User: The target is a HIT family protein from Actinomycetes: MSGRTPVTVVAETDAVLAFEHTHPSHPVHIVVMPKQHTPSLVDLGEGGDALLLKVLTVARDVAARVQEEHGAARVTANLGSYQESEHLHIHVTYGHQLESA

The starting antibody Fv, with heavy (HC) and light (LC) chains each numbered sequentially: VH: EVKLEESGGGLVQPGGSMKLSCVASRFNSSVLGFNWVRQSPEKGLEWVAQIRPKTFNYATHYAESVKGRFTISRDDSKSSVYLQMNNLRAEDTGIYYCTGGGFKNWGQGTLVTVSA VL: DIVMTQAAPSVPVTPGESVSISCRSSKSVKDTFLFGGLYWFLQRPGQSPQLLIYRDKIRHSGVPDRFSGSGSGTAFTLRISRVEAEDVGVYYCMQRSELPDTFGAGTKLELK

Folding the sequences together gives this model.
Amino acid sequence: MSGRTPVTVVAETDAVLAFEHTHPSHPVHIVVMPKQHTPSLVDLGEGGDALLLKVLTVARDVAARVQEEHGAARVTANLGSYQESEHLHIHVTYGHQLESA
Amino acid sequence: EVKLEESGGGLVQPGGSMKLSCVASRFNSSVLGFNWVRQSPEKGLEWVAQIRPKTFNYATHYAESVKGRFTISRDDSKSSVYLQMNNLRAEDTGIYYCTGGGFKNWGQGTLVTVSA
Amino acid sequence: DIVMTQAAPSVPVTPGESVSISCRSSKSVKDTFLFGGLYWFLQRPGQSPQLLIYRDKIRHSGVPDRFSGSGSGTAFTLRISRVEAEDVGVYYCMQRSELPDTFGAGTKLELK
């Protein structure tokens, strides 16, 4: 039985999921990630470059929607000690960093 | 922050045409979506039309009451958004606002009066 | 179209008091990614509308923290704590869940 917190899905393809971060660091904070396990941006696992392209295509479209609404967007991938999960997350953010954390 | 200024309003007879302009000043207006919203005593605030930026192929949408008569467009090289209004009716009378960036920025409005 | 109803056409208030303004929709207003949900605007006399709250409860940049939005589904509230003279004007709600975007008729905030 799943105990996962519900998320607001922003976009979804067969290979990629985009959703609003449950503990956002910014007023706009979207996570884009592959459904297949992908350790990091620099260790793509079995999905390889083809999967990365699918992830970045979704991230690009999400970032364009953020830019349309707010005038700017930041796209970030964390590596090494900055990476909180052993699965690739592309963060699309806008606004001032929120206090806490 | 984008600054918006509308112009082109005035008095027009029913069945006439008029083109409104909205000039955006500040960087990055070309990446924003824009809407026209009108205000009248009878109907209050009423969304009229929207145009998306180039990254969304300049897609447009219209309120049913203006579809086929009004055309929204933009010229990013001039930082401008337009509303071409044809076959005007008395019900189109109101103050027309240009608004952008998710309704964050509004111009001061331009008055359109459709009267015989 | 989603009909937005602001039942009170005006609300009298004394400076320093708190006030709530209600908005109801004929259909559920969903807080969707980026630009969905319920918006609140203030229109001061002789001015264009100004955004206060978007996506139900997020304050626009520069809006004082005495303004807050709450609610979900079909019922929404704008709360203004410690009302000031500059808060006088007409408050509009707007849904952005589905086109056409639609506004309430407004609630005028008046000083007693």

Advisor: All structures and binding effects here are computational predictions rather than laboratory measurements.

User: Is HC N28Q with HC G102S a predicted gain, loss or neutral for binding?

Advisor: A large loss. In CDR-H3, HC Gly102 only grazes target Glu69. Serine hydrogen-bonds to it, but HC Lys104 and LC Tyr39 lose their bonds to that glutamate, suggesting that serine disrupts an existing network. HC position 28 makes no steady contact either way.

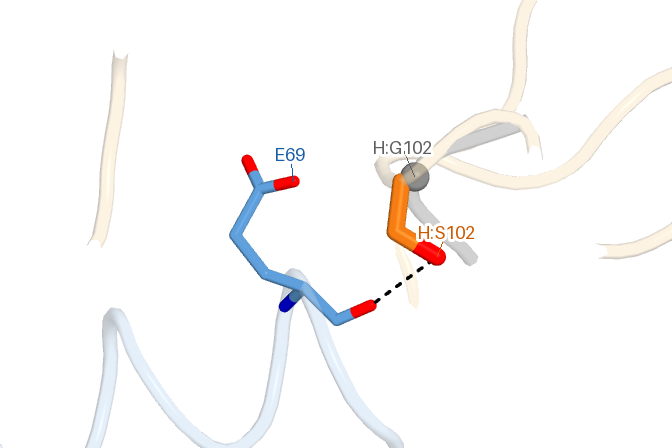
HC G102S beside target Glu69, with the old side chain gray, the new orange and target residues blue. Throughout, dashed lines are the polar contacts of just the one model drawn; the description keeps to bonds found in a majority of the models.

User: Does HC G102S with LC F33Q and F35L improve or worsen predicted binding?

Advisor: It worsens it. In CDR-L1, LC Phe33 rests against target Val10, Ile30, Arg65 and Val66, a largely hydrophobic patch that polar glutamine all but abandons. LC Leu35 loses phenylalanine's contact with target Glu69, and the same bonds to Glu69 disappear again.

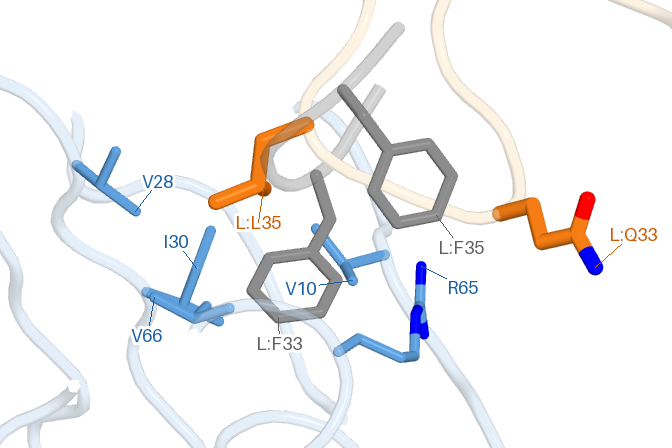
LC F33Q and F35L near target Val10, Val28, Ile30, Arg65 and Val66, with the old binder overlaid on the new pose.

User: Is the HC F56L, LC Y54W variant expected to bind more tightly than the reference, our best design so far?

Advisor: No, predicted binding is weaker. In CDR-H2, HC Phe56 lies on Ala64, Arg65 and Glu68 of the target helix, and the smaller leucine misses Ala64. LC Trp54, in the framework, adds target Pro27 and Val28 to tyrosine's His70 contact, but HC Lys104 and LC Tyr39 lose their bonds to target Glu69.

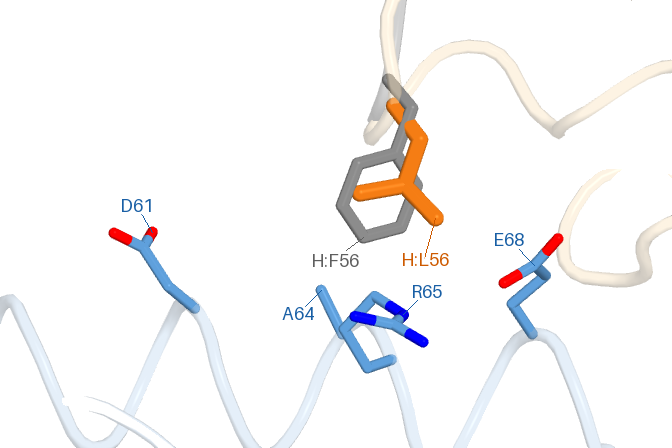
HC F56L beside target Asp61, Ala64, Arg65 and Glu68.

User: Is modelled binding enhanced by HC L32K with HC G102L?

Advisor: No, it is greatly diminished. HC Leu32 and Gly102 only brush the end of the target helix. The variant has no reliable predicted pose, so contacts cannot explain the loss.

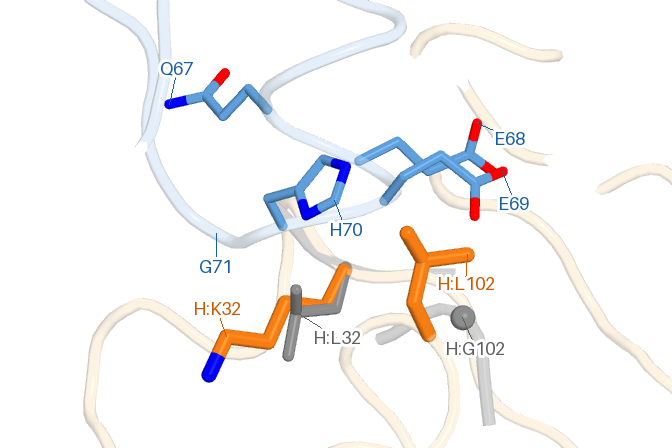
HC L32K and G102L near target Gln67, Glu68, Glu69, His70 and Gly71.

User: What happens to predicted affinity with HC P53I and LC K30P?

Advisor: It rises, and this variant becomes the reference. HC Ile53 keeps proline's packing on target Glu68 and adds a backbone hydrogen bond, plausibly because it has the amide hydrogen that proline lacks. HC Val31 also bonds to Glu68, and HC Thr55 reaches target Ala64. LC position 30 makes no steady contact before or after, though it could contribute indirectly.

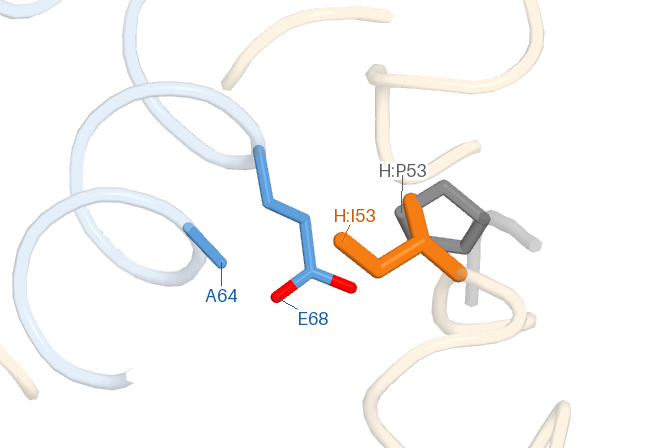
HC P53I beside target Ala64 and Glu68.

User: How would you label HC S29V and K104I with LC D101N: gain, loss or neutral?

Advisor: A predicted loss. HC Lys104 hydrogen-bonds to target His70 and the Glu69 backbone. Isoleucine's side chain cannot make such bonds and hardly reaches either residue, which is the likeliest cause. The other two positions have no steady target contact.

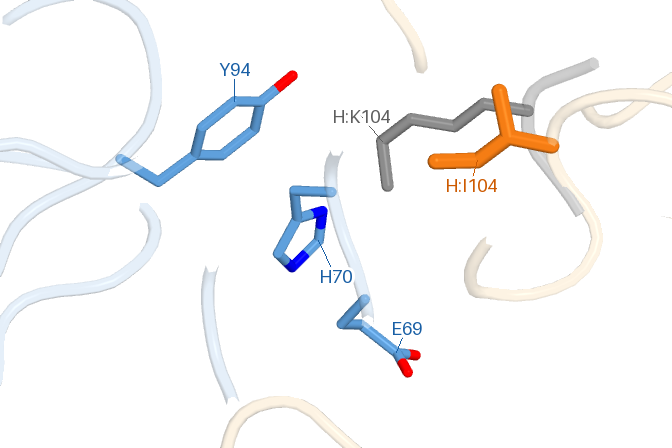
HC K104I near target Glu69, His70 and Tyr94.

User: Do HC K104Q and LC I58Y improve or worsen modelled binding?

Advisor: Neither; it looks neutral, so the reference stays. HC Gln104 trades lysine's bonds for others to target Tyr94 and the His70 backbone, suggesting that a long polar side chain can serve without a charge. In CDR-L2, LC Tyr58 keeps isoleucine's contact with target Pro27 and adds Leu98.

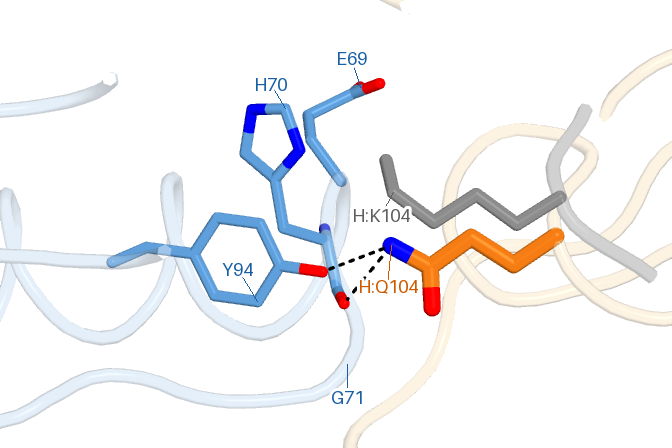
HC K104Q beside target Glu69, His70, Gly71 and Tyr94.

User: Is HC K104Q with LC G36K and I58Y predicted to bind more tightly than the reference?

Advisor: Yes, and all three changes carry forward. Only LC G36K distinguishes this from the preceding neutral variant, so it earns the credit in this setting. Glycine makes no steady contact, whereas lysine forms a salt bridge with target Glu69. Its loop also shifts, with LC Leu34 leaving target Arg65 for Thr8 and a backbone bond to Glu20.

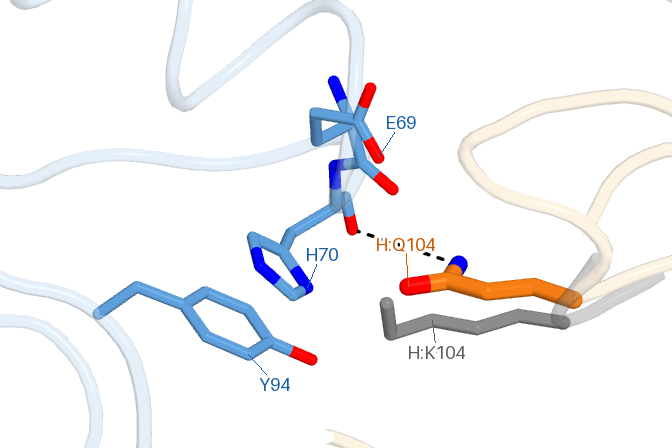
HC K104Q beside target Glu69, His70 and Tyr94.

User: Does HC G102K with LC F33Y and Y54I enhance predicted binding?

Advisor: No, it diminishes it sharply. HC Lys102 gains a salt bridge to target Glu68 but loses glycine's backbone bond to Glu69. LC Tyr33 gives up target Val28, Ile30, Arg65, Val66 and Glu69 and packs on Val10 instead, perhaps because its hydroxyl suits the hydrophobic patch poorly. LC Ile54 loses target Pro27 and nearly loses His70.

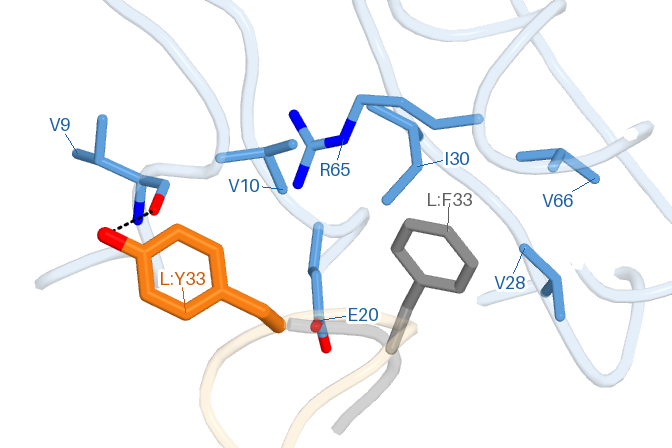
LC F33Y near target Val9, Val10, Glu20, Val28, Ile30, Arg65 and Val66.

User: Describe the change in predicted affinity from HC L32I and I53S.

Advisor: It falls. HC Ser53 keeps the backbone bond to target Glu68 and adds a side-chain bond, while HC Ile32 packs where leucine only grazes Glu68. However, HC Thr55 leaves target Ala64 and LC Phe33 leaves target Val28. Isoleucine's bulk at HC position 53 may support packing that matters more than the extra bond.

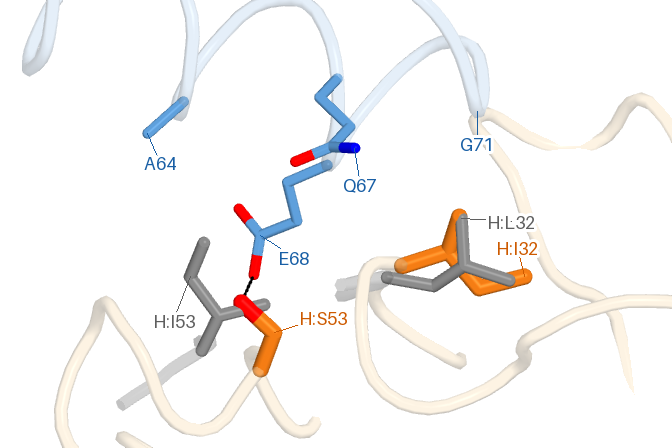
HC I53S and L32I near target Ala64, Gln67, Glu68 and Gly71.

User: Is HC F56L with LC R55V a gain, a loss or neutral?

Advisor: A large predicted loss. HC Leu56 retains only target Arg65, losing Ala64 and Glu68, which again suggests that a broad ring covers this helix better. LC Val55 also forfeits arginine's hydrogen bond to the target Pro27 backbone, so either change may be responsible.

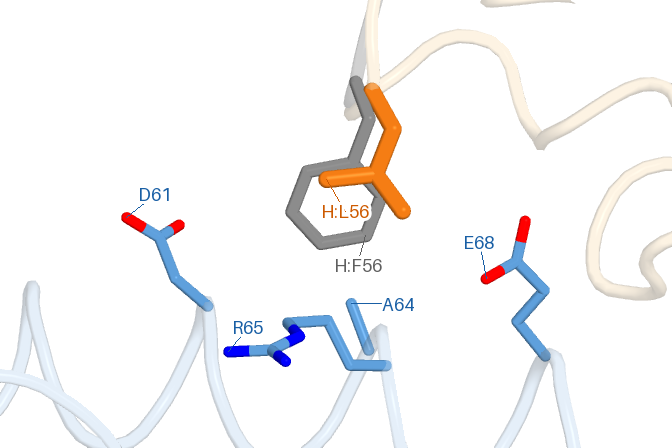
HC F56L near target Asp61, Ala64, Arg65 and Glu68.

User: Do HC G33T and LC L34I improve or worsen predicted binding?

Advisor: Neither, and the reference is unchanged. HC Thr33 preserves glycine's backbone bond to target Glu68 and adds packing and a side-chain bond. LC Ile34 moves from target Thr8 to Val10 while keeping its backbone bond to Glu20. The contacts do not show why the additions bring no benefit.

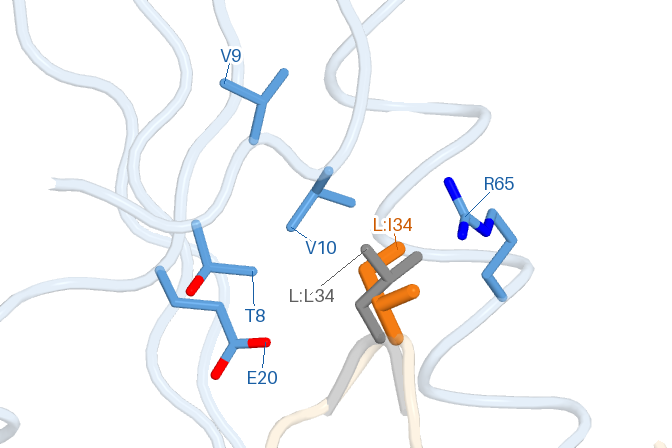
LC L34I beside target Thr8, Val9, Val10, Glu20 and Arg65.

User: Should the LC L34E, Y54V variant bind more tightly than the reference?

Advisor: No, modelled binding is weaker. LC Glu34 forms a salt bridge with target Arg65 but gives up leucine's Thr8 packing and Glu20 backbone bond. LC Val54 appears too short to reach target Pro27 and His70 as tyrosine does.

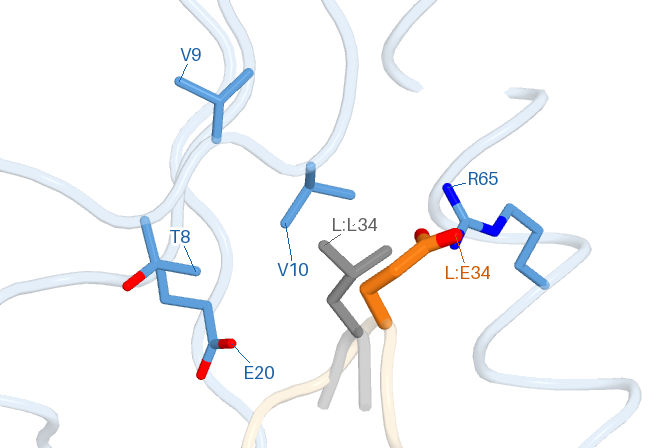
LC L34E near target Thr8, Val9, Val10, Glu20 and Arg65.

User: Is predicted binding enhanced by HC T55Y with LC F35K?

Advisor: Yes, and this becomes the reference. HC Thr55 touches only target Ala64, while tyrosine also packs against and hydrogen-bonds to Arg60 and Asp61. A ring with a polar tip seems suited to this charged stretch of helix. LC position 35 has no steady contact either way, but its loop's contacts shift, so it may contribute too.

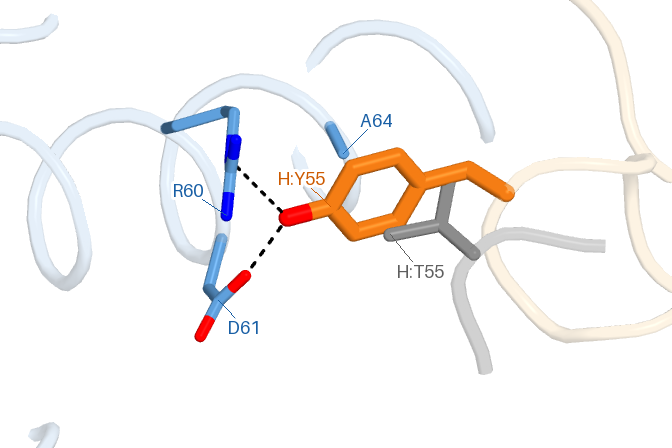
HC T55Y beside target Arg60, Asp61 and Ala64.

User: How does predicted affinity respond to HC L32M and G102L?

Advisor: It falls. HC Met32 touches target Gly71 just as leucine does. HC Leu102 keeps the backbone bond to target Glu69 and adds His70 packing, but LC Tyr39 loses its bond to Glu69, possibly through crowding.

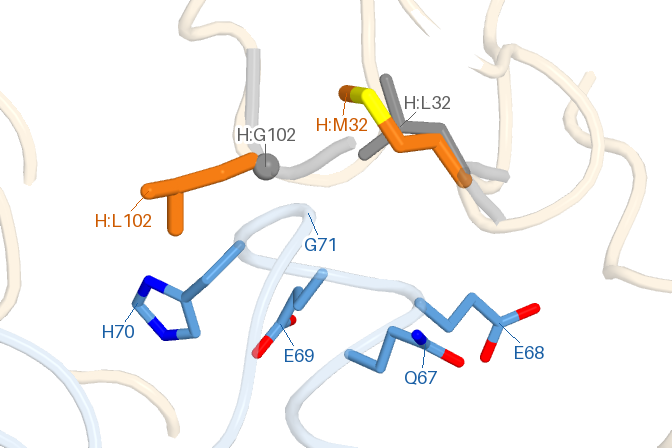
HC L32M and G102L near target Gln67, Glu68, Glu69, His70 and Gly71.

User: Label HC R52N with LC L34F as a predicted gain, loss or neutral.

Advisor: A large loss. Uncharged HC Asn52 cannot keep arginine's salt bridge to target Glu68, and HC Ile53's bond and HC Phe56's packing to that glutamate vanish too. LC Phe34 adds target Arg65 to leucine's Val10 contact, so the weakened hold on Glu68 is the likelier cause.

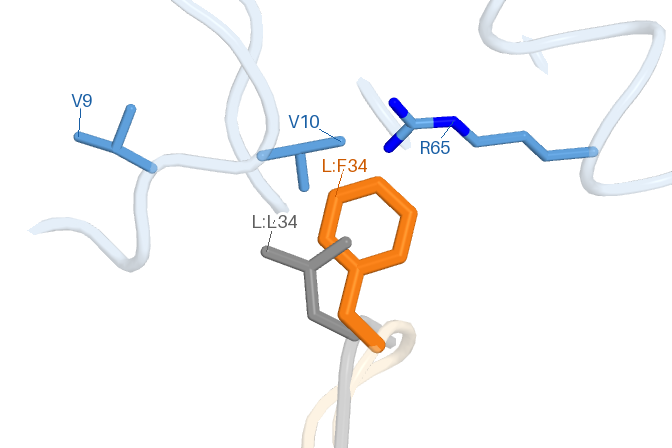
LC L34F beside target Val9, Val10 and Arg65.

User: Do HC L32N and Q104N with LC F33K improve or worsen modelled binding?

Advisor: They worsen it. LC Lys33 abandons phenylalanine's hydrophobic patch, where a charge is probably unwelcome. The shorter HC Asn104 loses glutamine's bond to the target Glu69 backbone, and HC Asn32 loses leucine's packing on target Gly71. LC Lys36's salt bridge disappears as well.

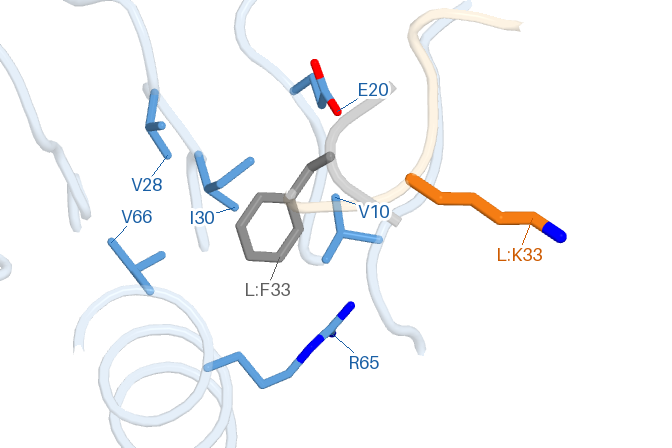
LC F33K near target Val10, Glu20, Val28, Ile30, Arg65 and Val66.

User: Which design is best overall, and what does this target want?

Advisor: The best carries HC P53I, T55Y and K104Q with LC K30P, F35K, G36K and I58Y. It is predicted to bind far better than the starting design: VH: EVKLEESGGGLVQPGGSMKLSCVASRFNSSVLGFNWVRQSPEKGLEWVAQIRIKYFNYATHYAESVKGRFTISRDDSKSSVYLQMNNLRAEDTGIYYCTGGGFQNWGQGTLVTVSA VL: DIVMTQAAPSVPVTPGESVSISCRSSKSVPDTFLKKGLYWFLQRPGQSPQLLIYRDKYRHSGVPDRFSGSGSGTAFTLRISRVEAEDVGVYYCMQRSELPDTFGAGTKLELK

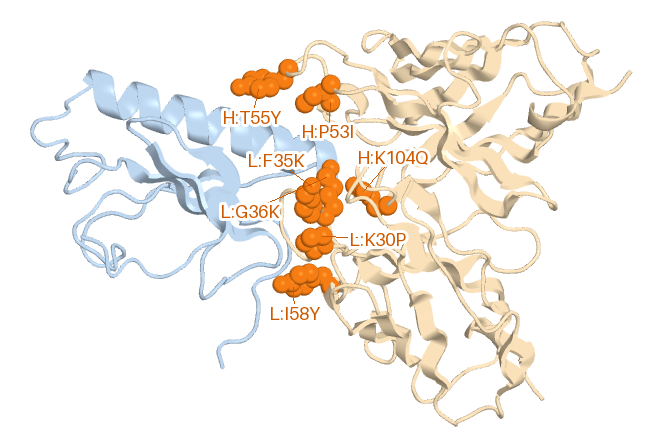
The final complex, with the target pale blue, the binder pale orange and side chains that differ from the start as orange spheres.

The predictions favor positive charges and hydrogen bonds around the target's paired helix glutamates. HC Arg52 and the backbones of HC Gly33 and Ile53 hold Glu68. LC Lys36, Arg96 and Tyr39 hold Glu69, helped by HC Gly102 and a long polar side chain at HC position 104.

They also favor aromatic rings: HC Tyr55 and Phe56 along the helix, LC Tyr54 against target Pro27 and His70, and LC Phe33 on the patch around target Val10, Val28, Ile30 and Val66. Nearby, LC Arg55 pairs with target Glu20, and leucine or isoleucine suits LC position 34.

Most changes come in groups, so individual effects remain inferences. Still, the predictions argue against replacing HC Gly102 or Arg52, putting polar groups at LC position 33, shrinking the contacting rings, or gaining one polar contact at the cost of established bonds and packing.